# A helical minibinder against an immunity protein 63 domain

The starting design was a 65-residue, three-helix minibinder lying across the strands and neighbouring loops of an immunity protein 63 domain-containing protein from Micromonosporaceae.

Target sequence: MKKSRQKPVVFETEVRQCFQFLVDDYGMPEPTYTEDLFPVVWYERPDLLVSVSWEQVPRDSAGIVVSADLLIPDRHCRADLPDLVEAAVFAPRHKVPWESYGAEVVRRTLEHNAMWLRRLMPLLLGPDREELVRKANDRPLDRAGNPKRRPPGIHWRYA

Starting binder: MVEQFRPALKSAIKKLKKNGYSTKSIYFRVELIVYRYMERNYGSADGVDEEELQELFEEILEEIQ

Binder helix 1 ran along the target's T34, D36 and L37, and the loop after it placed binder Y21 against the target's T32 and E44. Helix 2 crossed the strands, meeting the target's W42 near its middle and E55 toward its far end.

The structures here are predictions, and every outcome rests on a computed assessment of their interfaces, with nothing measured. Each trial was compared with the reference, the best design up to that point.

## Helix 2 across the strands

The first trial was Y37R, which replaced a binder tyrosine resting on the target's L37. The predicted effect was negative. The arginine hydrogen-bonded to the backbone of target L37 and touched target F38, but binder R40 lost its salt bridge to target E55. A charged side chain may have suited this hydrophobic patch less well than the ring did.

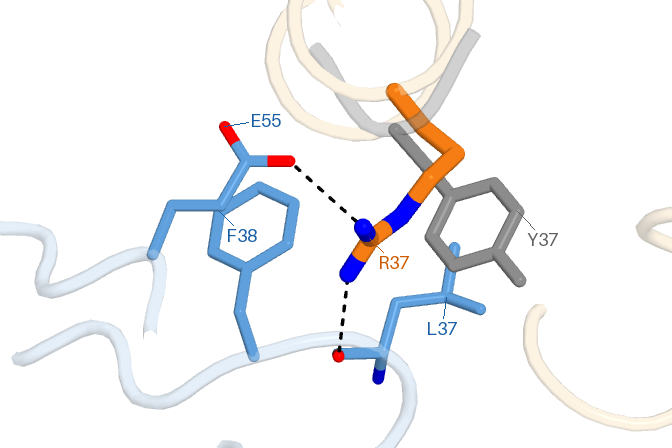
Y37R near target L37, F38 and E55, with the old side chain in gray, the new one in orange and target residues in blue. Dashes in these pictures mark polar contacts in a single prediction; the text counts only contacts that most of the models share.

Next came R36Y. Binder R36 lay against the target's F38, formed salt bridges with its E55 and D80, and hydrogen-bonded to its S67, though target R150 put a like charge nearby. The substitution had a strongly negative predicted effect, and the binder could no longer be placed with confidence. A rigid, neutral ring probably could not stand in for a flexible cation between acidic residues.

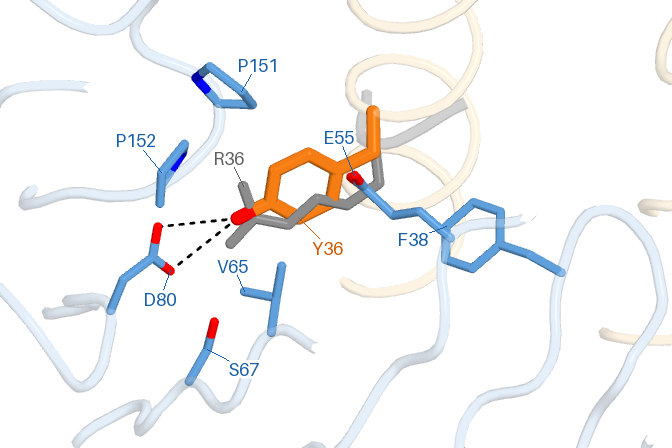
R36Y with the target's F38, E55, S67 and D80.

R29E reversed the charge of a binder residue that lay over the target's W42 and L49 and paired with its E44. Here the predicted effect was heavily negative. The binder shifted to another pose, in which the glutamate paired with target R78. Repulsion from target E44 plausibly disfavored the original placement.

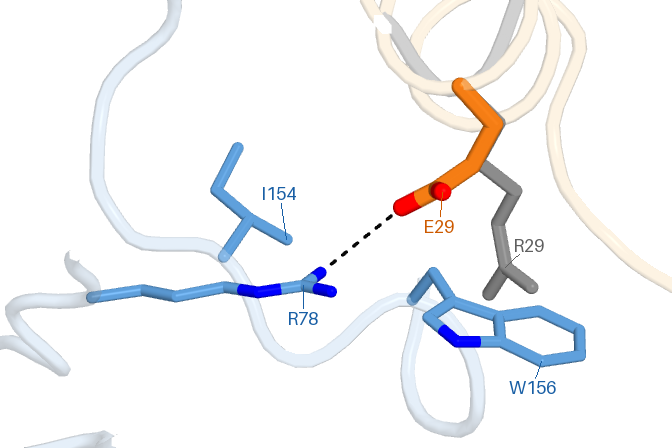
R29E with target R78, I154 and W156, the earlier binder superposed on the new model.

R36Q put a neutral amide in place of the binder arginine that engaged the target's F38, E55, S67 and D80. In the prediction, the effect was sharply negative. Glutamine still touched target F38 and hydrogen-bonded to target E55, while binder F57 picked up a contact with target W156, but the salt bridges and the bond to target S67 were gone. Together with the tyrosine result, this suggested that the site needed arginine's charge and reach.

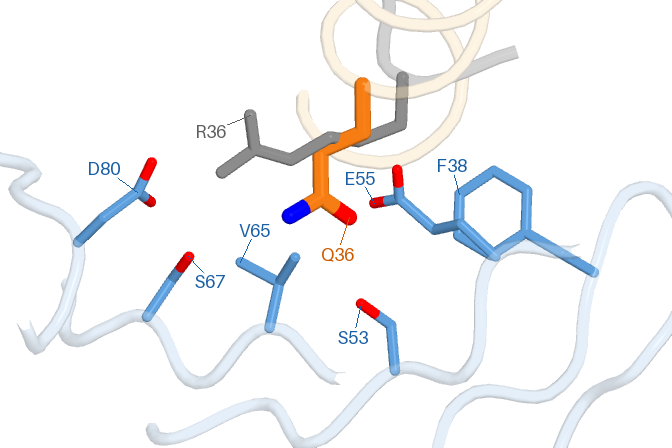
R36Q among target F38, E55, S67 and D80.

F28L trimmed a binder ring that sat against the target's H76 and W156, at a position whose backbone hydrogen-bonded to target R78. The predicted effect was positive, and this design became the reference. Leucine kept the backbone bond and gave up the ring's packing. The contacts offered no clear explanation, although the ring may have been an awkward fit.

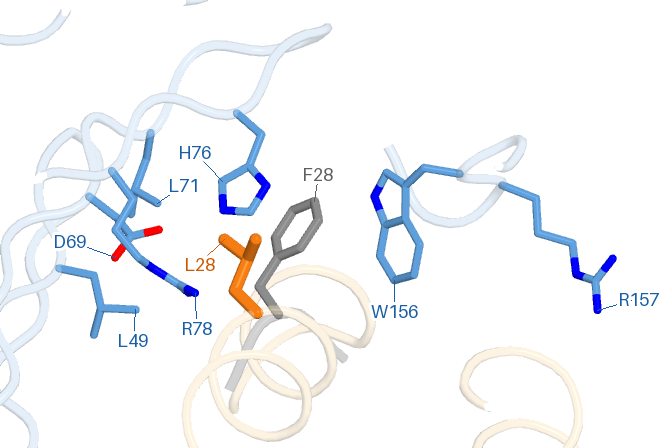
F28L with nearby target residues, including L71, H76, R78 and W156.

## The rim and the connecting loop

One trial combined E39V/N41S/E58Q. In the reference, binder E39 grazed target R150, binder N41 touched target P58, and E58 on helix 3 formed a salt bridge with target R157 while packing against and hydrogen-bonding to target Y158. Their joint predicted effect was negative. The valine made no consistent contact, the serine just reached target V57, and the glutamine kept only the packing on target Y158. Binder K24 also lost its bond to the backbone of target P73. The missing salt bridge was a plausible cost, but no substitution was tested alone.

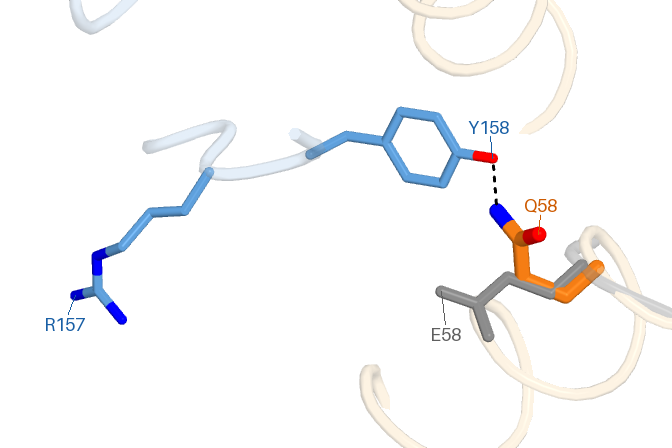
E58Q beside target R157 and Y158.

Y21L removed the binder's loop tyrosine, which hydrogen-bonded to target T32 and lay against both T32 and E44. This gave a negative predicted effect. Leucine found no lasting contact, and although binder N19 now touched target T32, binder E58 lost its pairing with target R157. In this background, the shorter side chain apparently could not reach the surface the tyrosine had covered.

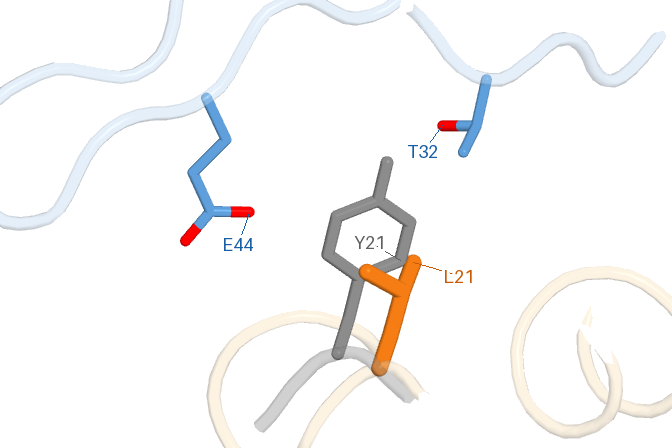
Y21L next to target T32 and E44.

I26M altered a helix 2 position with no regular target contact. The predicted effect was neutral, so the reference stood. Methionine also stayed clear of the target, which likely explained the tolerance. Elsewhere, binder K24 lost its bond to the backbone of target P73, and binder R40 came near the like charge of target R143.

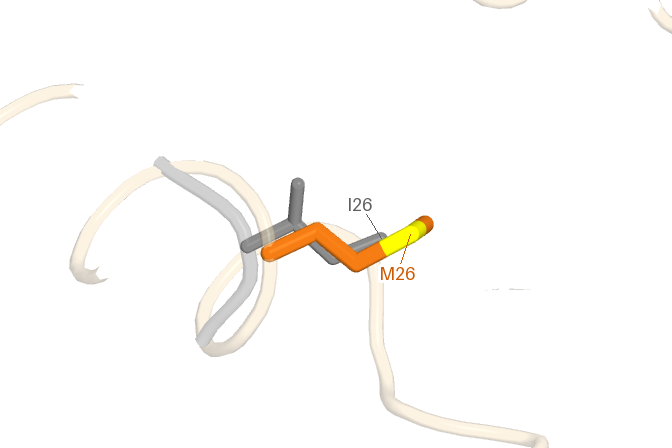
I26M, with no target residue close enough to be drawn.

## Along the face of helix 2

S25Y/R29K/R40H changed the binder's contacts with the target's acidic residues. S25 had hydrogen-bonded to target E44, R29 had paired with that glutamate while covering target W42 and L49, and R40 had paired with target E55 beside V57. The combination's predicted effect was severely negative, leaving no reliable pose. Tyrosine might have crowded the space a serine had filled, and histidine is shorter than arginine and usually uncharged, but the cause could not be assigned.

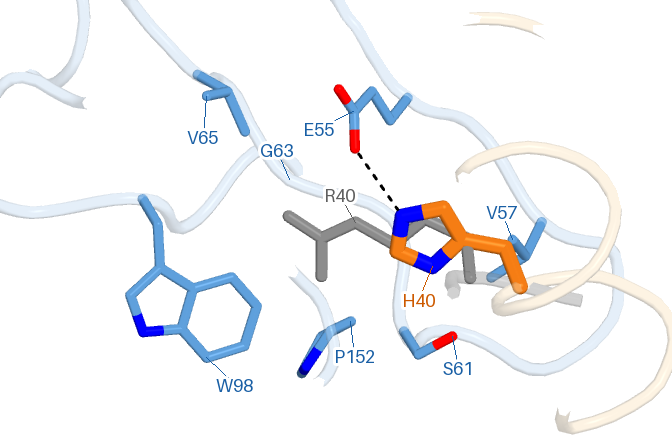
R40H with surrounding target residues, including E55, V57 and S61.

In L32N/Y35D/E39Y, the binder residues replaced were a leucine on the target's W42 and R78, a tyrosine on its R150 and P151, and a glutamate at the edge of its R150. A large negative effect was predicted, even though new polar contacts appeared. The asparagine stayed in place and hydrogen-bonded to target S51 and S67, the aspartate paired with target R78 and R150, and the new tyrosine bonded to the backbone of target K148. Meanwhile, binder R36 lost its bond to target S67. Polar groups must shed water to enter an interface, and these bonds may not have repaid that cost or the loss of hydrophobic surface.

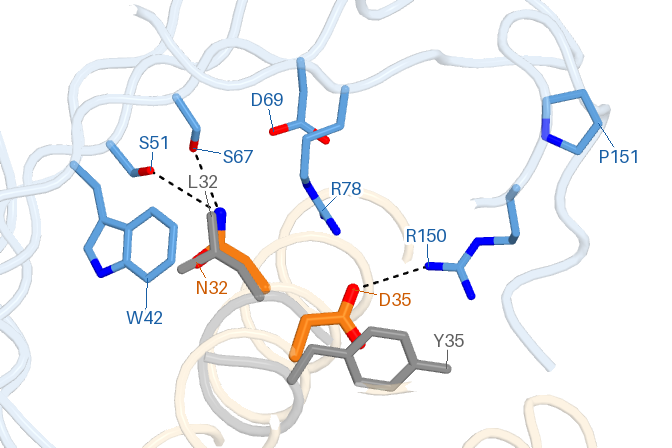
L32N and Y35D with target W42, S51, S67, R78, R150 and P151.

## Helix 1 and the target's D36 loop

A12K placed a long, positive side chain where a binder alanine sat against target D36. The predicted effect proved strongly negative, and no dependable pose emerged. Despite the nearby acid, there was probably too little room for lysine where the helix met the loop.

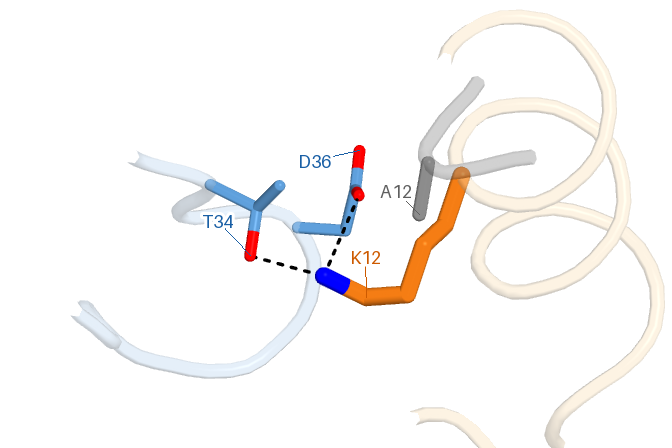
A12K beside target T34 and D36.

S11R/Y27F/E50N involved a binder serine hydrogen-bonded to target D36, a tyrosine against target W156, and a helix 3 glutamate that only brushed target I154. The net predicted effect was negligible, and none of the substitutions was kept. Arginine formed a salt bridge with target D36, phenylalanine stayed on target W156, and asparagine settled against target I154. However, binder A12 and K24 lost their contacts with target D36 and Y158, respectively, so gains and losses may have cancelled.

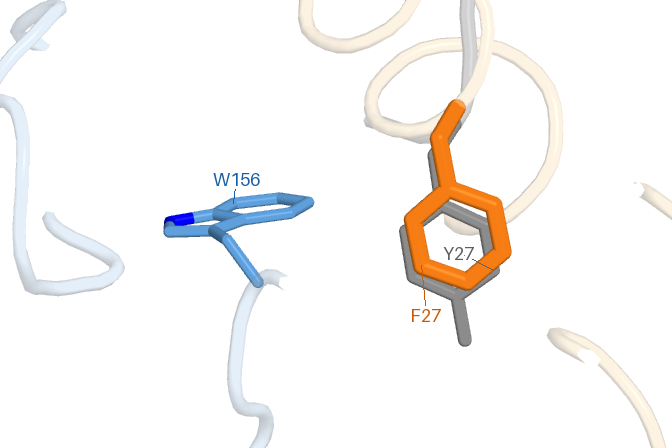
Y27F against target W156.

## Around the target's D69 and W42

Then came L28R/R29K/E50I. Binder L28 offered only its backbone bond to target R78, R29 covered target W42 and L49 while pairing with E44, and E50 skimmed target I154. Together they had a positive predicted effect, and all were carried into the new reference.

Binder R28 kept the backbone bond, lay along target L71 and formed a salt bridge with target D69. K29 preserved the old arginine's contacts, and I50 made no persistent contact. Binder K24 traded its contacts with target I72, P73 and W156 for a bond to the backbone of target A159. Reaching the target's D69 was an attractive explanation, but this trial did not isolate it.

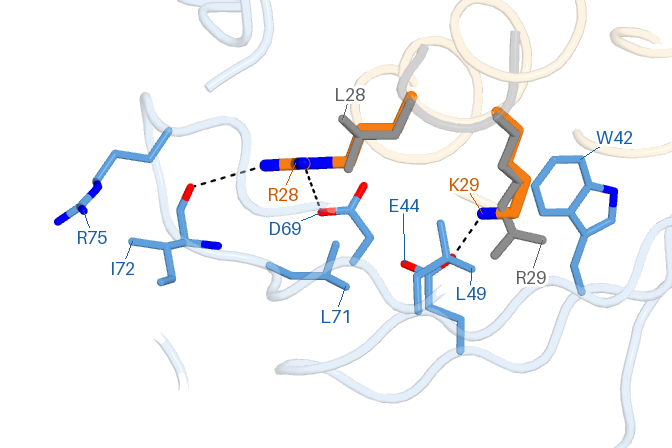
L28R and R29K with target W42, E44, L49, D69 and L71.

K29A cut back the binder lysine that spanned the target's W42 and L49 and paired with its E44. The predicted effect was positive, making this the reference. Alanine touched only target W42, and helix 1 rearranged its contacts: binder K15 met target T32, binder L16 moved from target T34 to T32 and W42, and binder A12 left target D36. A small side chain may have let the helices settle more comfortably. The salt bridge was evidently dispensable, which suggested that R29E had suffered mainly from adding a negative charge.

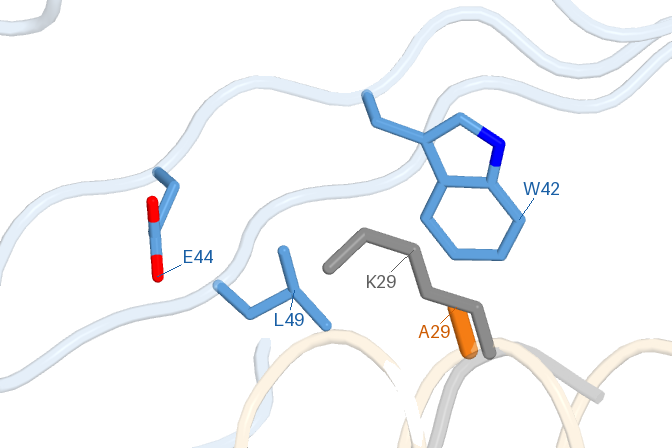
K29A with target W42, E44 and L49.

## The loop and the start of helix 2

Y21L was tried in this newer background, where the binder tyrosine lay against the target's T32, W42 and E44 and hydrogen-bonded to the T32 side chain and the backbones of T32 and W42. The predicted effect was essentially nil, and tyrosine was retained. Leucine touched target E44 and binder L16 regained target T34, while binder N19 and R28 lost hydrogen bonds to target T32 and R78, respectively. Unlike in the earlier trial, leucine could reach the target, which may have made the substitution tolerable.

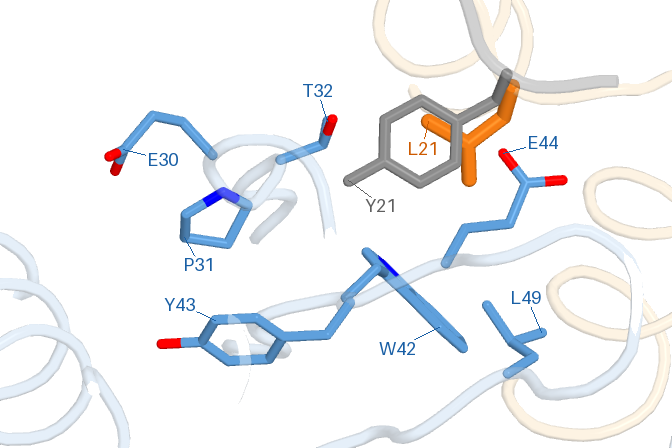
Y21L with neighbouring target residues, including T32, W42 and E44.

Y21W/S25T/R40M replaced that same tyrosine, the binder serine that bonded to target E44 and touched L49, and the binder arginine paired with target E55 beside V57. Overall, the predicted effect was neither positive nor negative, and the reference was unchanged. Tryptophan covered the target's W42, E44 and L49, threonine touched its L49, and methionine lay against its F38 and E55. Binder S22 lost its bonds to target E44, while binder D46 paired with target R150. The new contacts may have offset the lost polar ones.

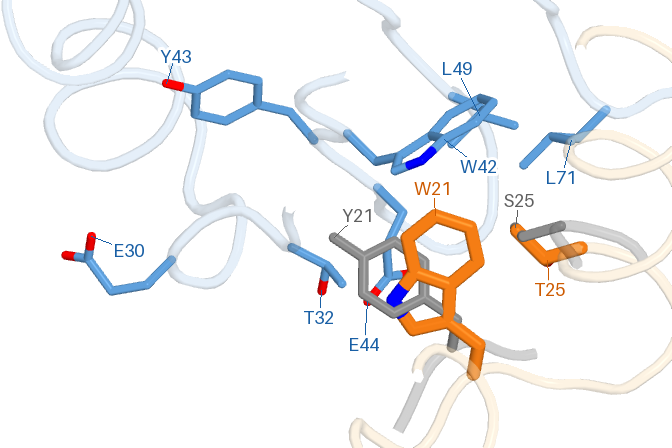
Y21W and S25T with target T32, W42, E44 and L49.

T23E added a charge early in helix 2, where the binder threonine had no stable partner on the target. No appreciable effect was predicted, and the substitution was not kept. The glutamate likewise found no partner, consistent with a position outside the interface.

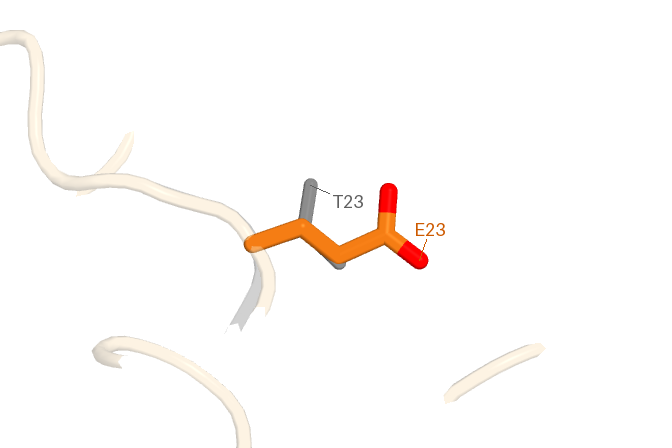
T23E, with no target residue near enough to appear.

## What this target wants

The best design came from the K29A trial and differed from the start by F28R/R29A/E50I. Its predicted effect relative to the start was strongly positive, and its interface was modelled with confidence.

Final binder: MVEQFRPALKSAIKKLKKNGYSTKSIYRAVELIVYRYMERNYGSADGVDIEELQELFEEILEEIQ

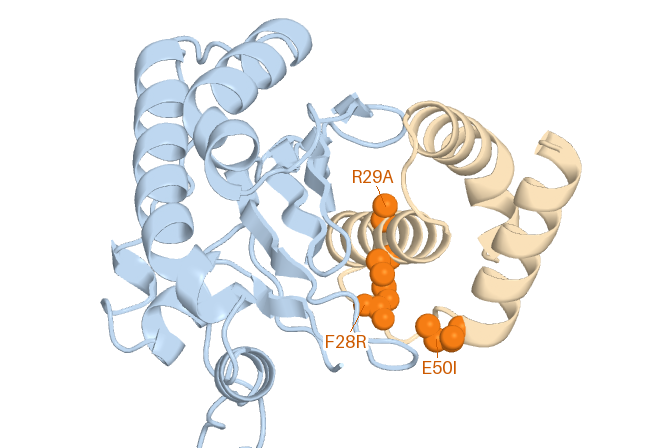
The final complex, with the target in pale blue, the binder in pale orange and side chains that differ from the start as orange spheres.

The predictions favored a binder built around helix 2. The clearest preference was for arginine at binder position 36, reaching the target's E55, D80 and S67. They also favored a small residue at binder position 29 over target W42. Arginine at binder position 28 paired with target D69 in the best design, though its benefit was seen only in combination. Binder L32, I33 and Y37 supplied hydrophobic cover for the target's W42 and L37, with only Y37 tested alone.

There was more latitude at the edges. Tyrosine at binder position 21 was a sound choice against target T32 and E44, but its advantage depended on the background. Binder R40's salt bridge could be given up in at least one combination, and binder positions 23 and 26 accepted the substitutions tried.

The predictions argued against neutral replacements for binder R36, an acid at position 29, an arginine at position 37, and a long side chain at position 12 beside target D36. They also cautioned against trading the hydrophobic face of helix 2 for polar groups, even when those groups found partners on the target.